Interviewer: The target is a STAS/SEC14 domain-containing protein from Pseudomonadota: MDYQLTLVEKPGYLHAIATGSNSRETVALYLMQGLKECEARGCRRVLIESRLEGPRLPPWDTFEIASWHARLDQGIFDAIAYVDAKAPADMLDFVENVTSSRGLPLRVFPSAAAAEQWLASTLDEANAPPAMTGQNA

The starting minibinder is: RLAALLALVRRAESTPDTFVVSDGDSVFLFRPENADDFIATDVSDDGVDVATITREEYESFRRFLLRARQ

Computed backbone of the complex, before any changes:
């Protein structure tokens, strides 16, 4: 088990960068640590950037981790941006579909720059004057 | 072991609306459960894992599996 999570506080979100070895265990651990760190700071918007080295998880493990992540973060976040430059596009698309279908506000991006642009756009919505009480969804 | 997996694949392929793919270590089977859901099965030397997934999850899972075979 060998990973490190580096946290950078940004205007309106927390940037969490994972380095070390990619495995089912390290992925689960850094996601849990990221949640705890965001809760400790009262932060509901996060950019998760994986820079873990080694092969990406097999398909069934990827499904189980994505499903588990959606349960872990229920109701905690307003926005989660996820970046993993080593992951194939089809894997990222699958991760996004599983998490979104289970109610997690997560989007995947090919780069941190793209993720930051998305986070900035959702911050404007959070700062907009309150609309009427029409919050159906 | 291989013969058992091949027999499973052949039986699954004769079942209507079943999609089957192998990545060398596992045989994955997907079949519709109802209008909105699929049953996903992962059969490997370690055992059998089963989950219910949505149609959108199935479509992206299938694409991921086909790329991940290598």

Every structure and binding outcome here comes from computation, not measurement.

What is the expected effect of the binder swap A51V?

Designer: It is expected to diminish binding sharply. Ala51, on the binder's fourth strand, sits against the target's Trp60 and Phe63. With valine, no reliable bound arrangement emerges, which suggests there is little room for a branched side chain.

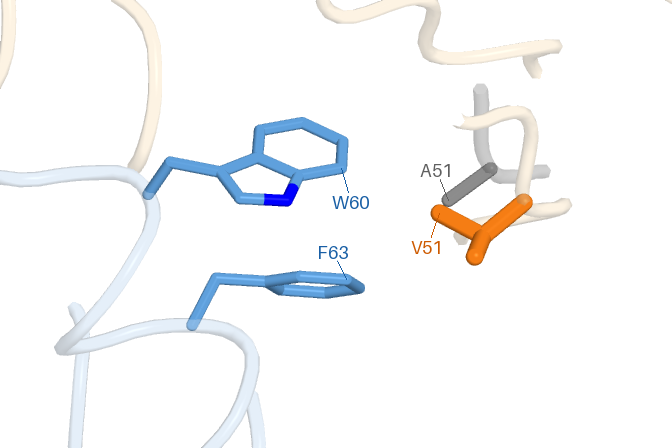
A51V is shown near target Trp60 and Phe63, with the old side chain gray, the new one orange and target residues blue. Throughout, dashed lines are the polar contacts of just the one model drawn; the description keeps to bonds found in a majority of the models.

Interviewer: Is the F61Y version a better binder than the starting design?

Designer: No, it is predicted to be far poorer. Phe61, on the binder's second helix, nestles among target Pro59, Trp60, Phe63 and Phe94. Tyrosine leaves the complex uncertain, perhaps because its hydroxyl is hard to accommodate in such nonpolar surroundings.

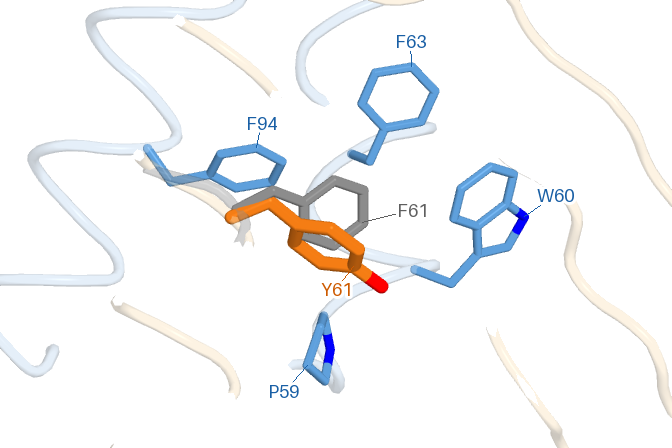
F61Y is shown among target Pro59, Trp60, Phe63 and Phe94.

Interviewer: What would you expect from E57K?

Designer: Expect much weaker binding. Glu57, on the same helix, touches target Val98, hydrogen-bonds to Ser101 and forms a salt bridge with Arg102. The lysine design has no dependable placement, plausibly because it brings a positive charge toward that arginine.

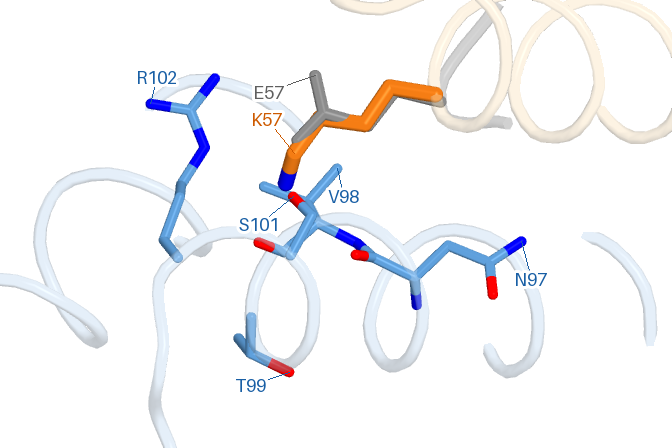
E57K is laid onto the earlier design's pose near target Val98, Ser101 and Arg102.

Interviewer: Would dropping A40S/E57G mean missing a better binder?

Designer: No, predicted binding declines steeply, and the docking becomes unclear. Binder Ala40, on the third strand, meets target Trp60, where serine would add polarity. Glycine removes the side chain that reaches target Ser101 and Arg102, and may loosen the helix. Either swap could be responsible.

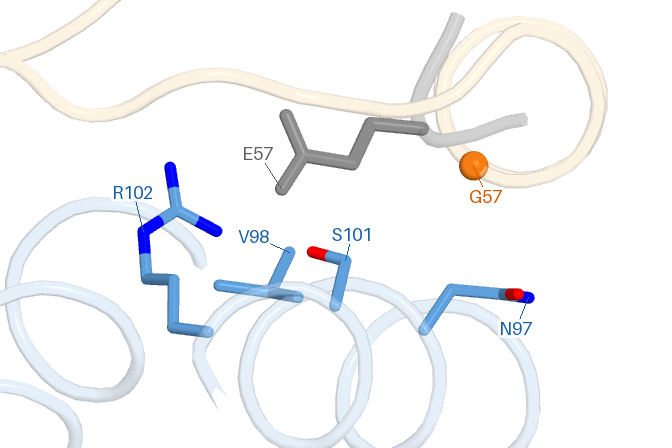
E57G is shown near target Asn97, Val98, Ser101 and Arg102.

Interviewer: Would V50G/F64L outcompete the best design so far?

Designer: No, it is predicted to lose badly. Binder Val50 only grazes target Trp60, while Phe64, on the second helix, covers target Pro59, Thr62, Asp90, Met91 and Phe94. Leucine may underfill that patch and glycine may destabilize the fourth strand, but there is no trustworthy complex to inspect.

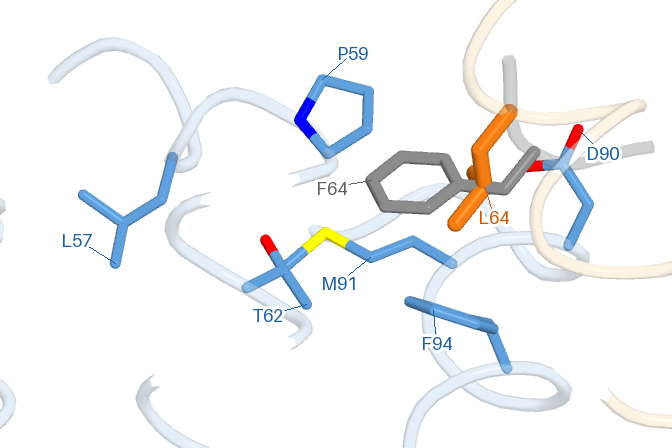
F64L is shown with target Pro59, Thr62, Asp90, Met91 and Phe94.

Interviewer: Is D49W likely to harm binding?

Designer: Yes, the predicted harm is large. Asp49, on the binder's fourth strand, lies against target Trp60 and near the like-charged Glu64. Tryptophan would remove that repulsion, yet the design finds no convincing fit. Its bulk may be the obstacle.

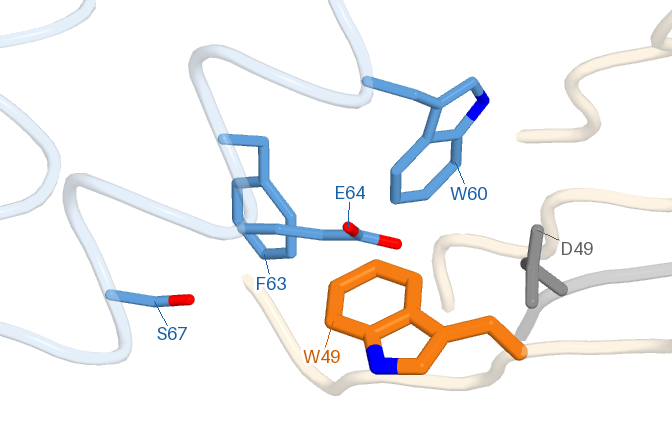
D49W is shown beside target Trp60, Phe63, Glu64 and Ser67.

Interviewer: How is A51G/F64H expected to affect binding?

Designer: It is expected to diminish it greatly, leaving no clear binding mode. Glycine removes the methyl facing target Trp60 and Phe63, while histidine offers a smaller, more polar ring to the patch around target Met91 and Phe94. Both could cost hydrophobic contact, and their effects cannot be separated.

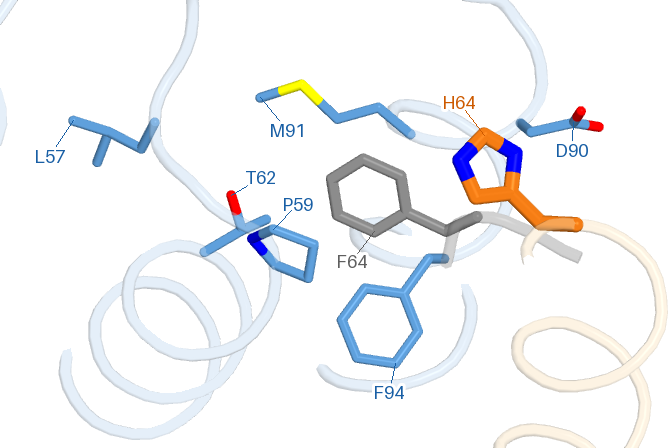
F64H is laid onto the earlier design's pose near target Pro59, Met91 and Phe94.

Interviewer: Is the F64W version better than the best design so far?

Designer: Yes, it is the better binder by prediction, and it carries forward. Binder Trp64 meets the same target residues as phenylalanine: Pro59, Thr62, Asp90, Met91 and Phe94. Its larger ring probably fills the patch more fully. Elsewhere, binder Phe28 gains contact with target Pro59 and binder Glu57 with target Asn97, while binder Phe61 loses touch with target Phe63.

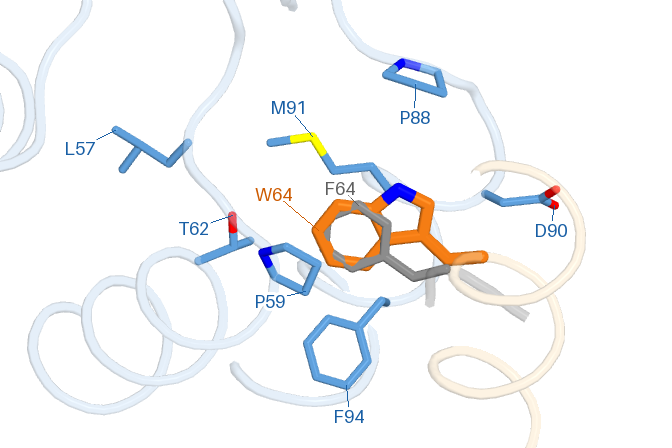
F64W is shown among target Pro59, Thr62, Asp90, Met91 and Phe94.

Interviewer: What would you expect if E56R were added?

Designer: Expect stronger binding, so this swap stays too. This second-helix position keeps its backbone hydrogen bond to target Asn97, and arginine now also rests against that residue. The added contact may explain the gain, though the charge reversal could contribute.

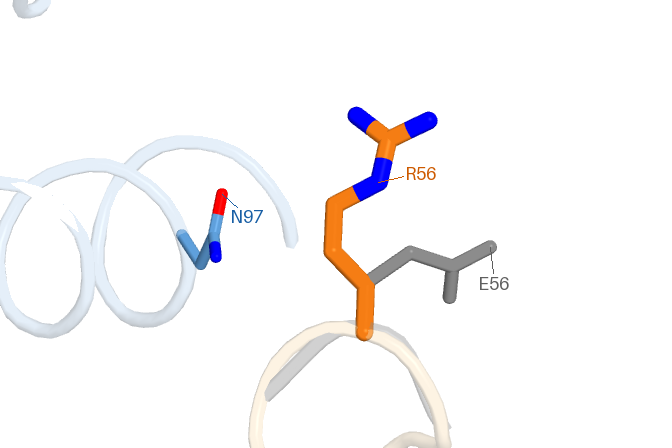
E56R is shown next to target Asn97.

Interviewer: Would I miss a better binder by dropping S14G?

Designer: No, it is predicted to bind about the same. Neither residue at this position on the binder's first helix makes lasting contact with the target. The best design so far remains E56R/F64W.

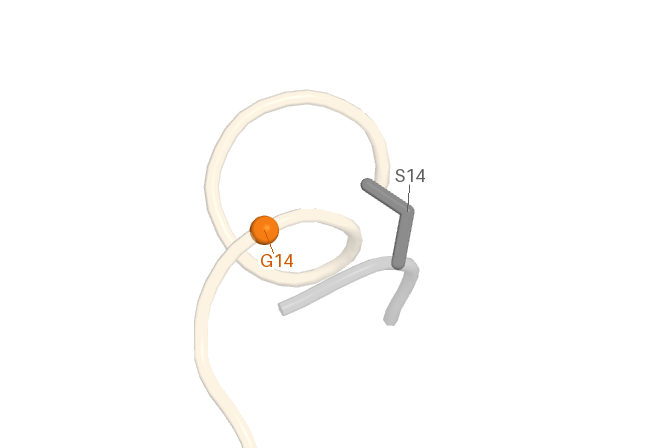
S14G is shown with the old binder laid onto the new pose and no target residue close enough to draw.

Interviewer: Would E57I/F61W outcompete that design?

Designer: No, it is expected to lose by a wide margin, and its position on the target is unresolved. Isoleucine cannot reproduce glutamate's polar bonds to target Ser101 and Arg102, and tryptophan may crowd target Pro59, Trp60 and Phe94. Neither swap can be singled out.

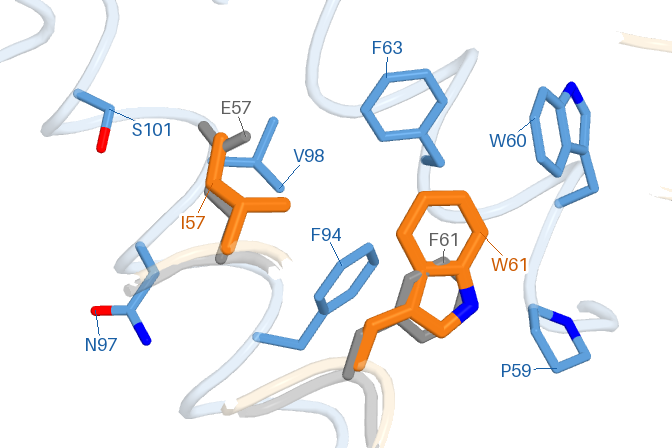
E57I/F61W is shown with target Pro59, Trp60, Phe94, Val98 and Ser101.

Interviewer: Is R56K/E57N likely to be harmful?

Designer: Yes, it is predicted to be very harmful, with no credible complex. Lysine keeps the positive charge beside target Asn97, but the shorter, neutral asparagine cannot form a salt bridge with target Arg102. That loss would fit the other swaps at binder position 57, although lysine may share the blame.

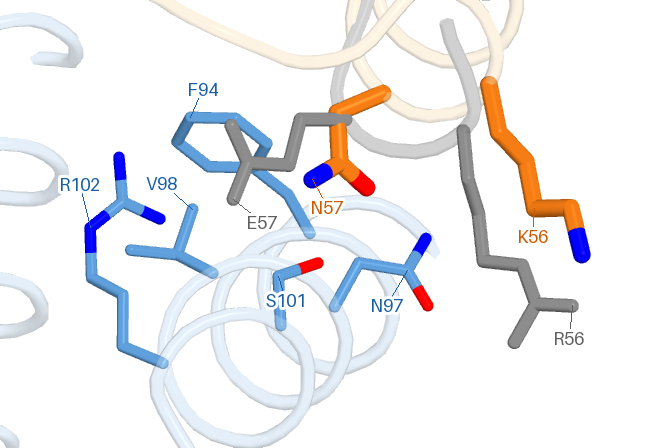
R56K/E57N is laid onto the earlier design's pose near target Asn97, Ser101 and Arg102.

Interviewer: What is the expected effect of A51F?

Designer: Binding is expected to fall drastically. Alanine's methyl tucks against target Trp60 and Phe63, and with phenylalanine the binder cannot be placed reliably. As with valine, the likely problem is space, however suitable an aromatic partner might seem.

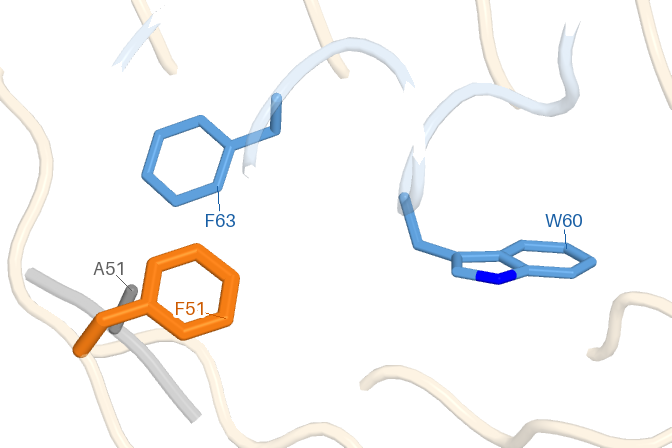
A51F is shown beside target Trp60 and Phe63.

Interviewer: Is the W64L version a better binder?

Designer: No, it is modelled as far poorer. Leucine still reaches target Pro59, Met91 and Phe94 but loses Thr62 and Asp90. Binder Phe28 also loses target Pro59, although binder Phe61 regains target Phe63. This patch appears to need a broad ring as well as hydrophobicity.

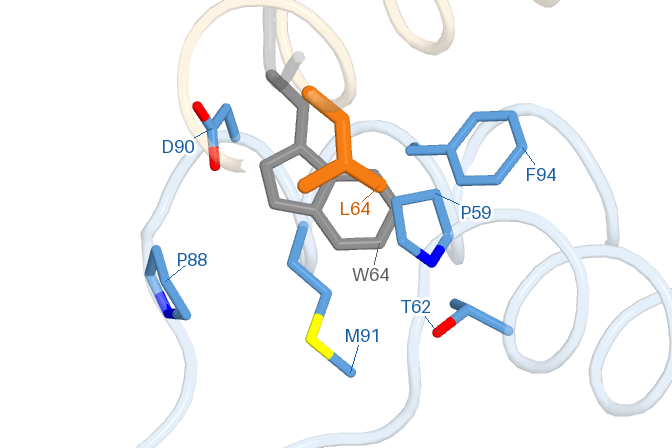
W64L is shown among target Pro59, Thr62, Asp90, Met91 and Phe94.

Interviewer: What would you expect from D23E/L29I?

Designer: Expect stronger binding, and both swaps join the best design so far. On the binder's first strand, Asp23 only brushes target Pro59, whereas the longer glutamate settles against it. Position 29, on the second strand, has no consistent target contact before or after. The added reach is a plausible cause, but isoleucine could help through the fold.

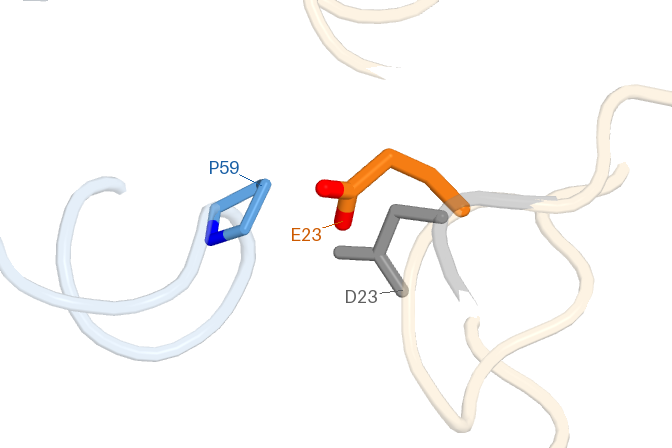
D23E is shown next to target Pro59.

Interviewer: If I drop R56L/S60T, do I miss a better binder?

Designer: No, computed binding declines heavily. Leucine still touches target Asn97, but the backbone hydrogen bond disappears. At binder position 60, threonine keeps serine's hydrogen bond to target Asn97 and contact with Phe94, while losing Asp93. The pair may shift how the helix sits, though these modest contact changes do not fully explain the drop.

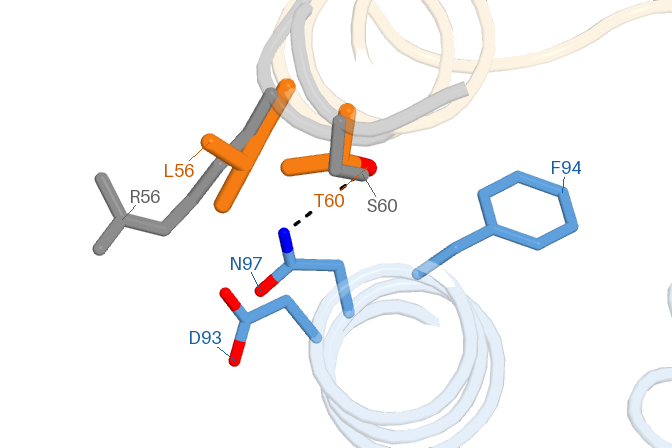
R56L/S60T is shown with target Asp93, Phe94 and Asn97.

Interviewer: Would G47R outcompete the best design so far?

Designer: Plausibly not; they look evenly matched in the predictions. Neither glycine nor arginine in this binder loop steadily engages the target, and the swap is not kept.

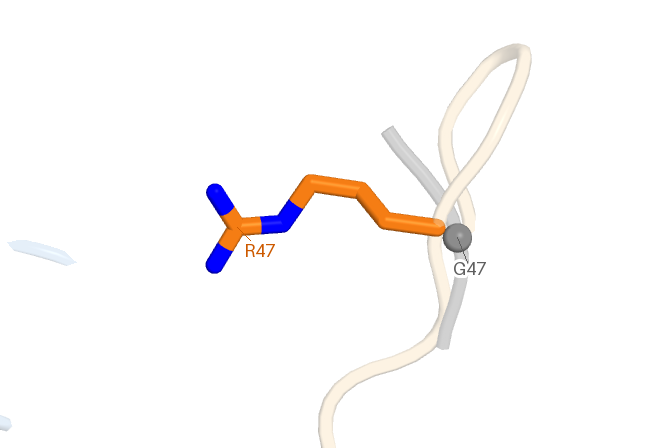
G47R is shown with no target residue near enough to draw.

Interviewer: Is D42E/V50T likely to harm binding?

Designer: No, it is predicted to be about neutral, and it is not carried forward. Glutamate on the binder's third strand leans on target Trp60 as aspartate does, and threonine, like valine, only skims that residue. Binder Ser60 loses contact with target Asp93 at no evident cost.

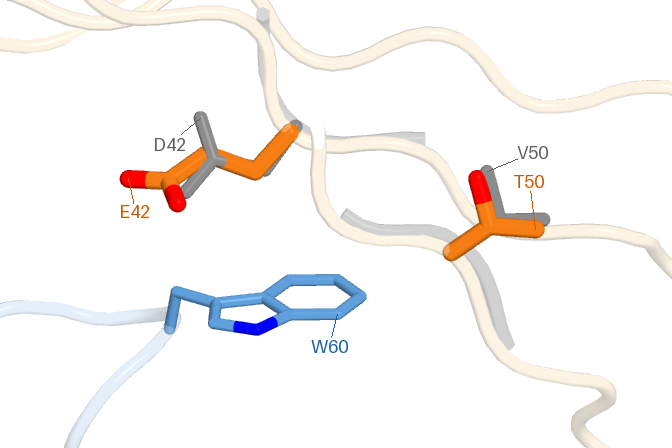
D42E/V50T is shown beside target Trp60.

Interviewer: Which design is best overall?

Designer: D23E/L29I/E56R/F64W, which is predicted to bind far better than the start and has a confidently modelled interface. Its sequence is: RLAALLALVRRAESTPDTFVVSEGDSVFIFRPENADDFIATDVSDDGVDVATITRREYESFRRWLLRARQ

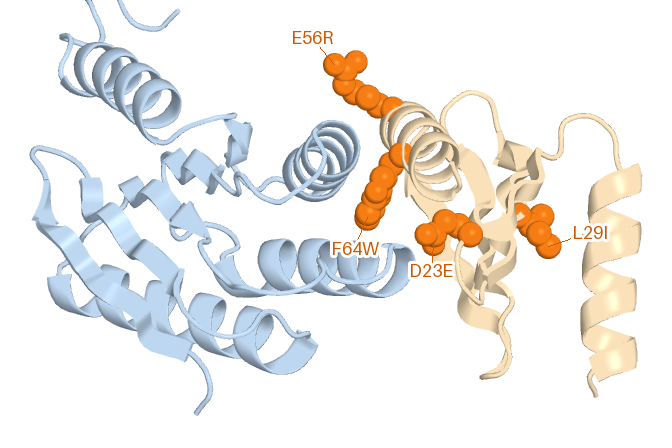
The whole final complex is shown with the target pale blue, the binder pale orange and the side chains of D23E/L29I/E56R/F64W as orange spheres.

Interviewer: What does this target want from a binder?

Designer: The predictions favor a closely fitted hydrophobic center with polar bonds around it. The binder's strands cover target Trp60 and Phe63 using Phe28, Ala40, Asp42, Asp49, Ile53 and a small alanine at 51. Its second helix supplies phenylalanine at 61 and a broad aromatic, preferably tryptophan, at 64, both meeting target Pro59 and Phe94. Binder Glu23, Phe28 and Leu65 also touch that proline.

Around this center, they favor binder Glu57 facing target Ser101 and Arg102, and binder Arg56 and Ser60 engaging target Asn97. Binder Arg63 forms salt bridges with target Asp90 and Asp93, and binder Arg67 with target Asp90, though no swap probes their importance.

They argue against extra bulk at binder position 51, tryptophan at 49, tyrosine at 61, leucine at 64 and giving up the negative charge at 57.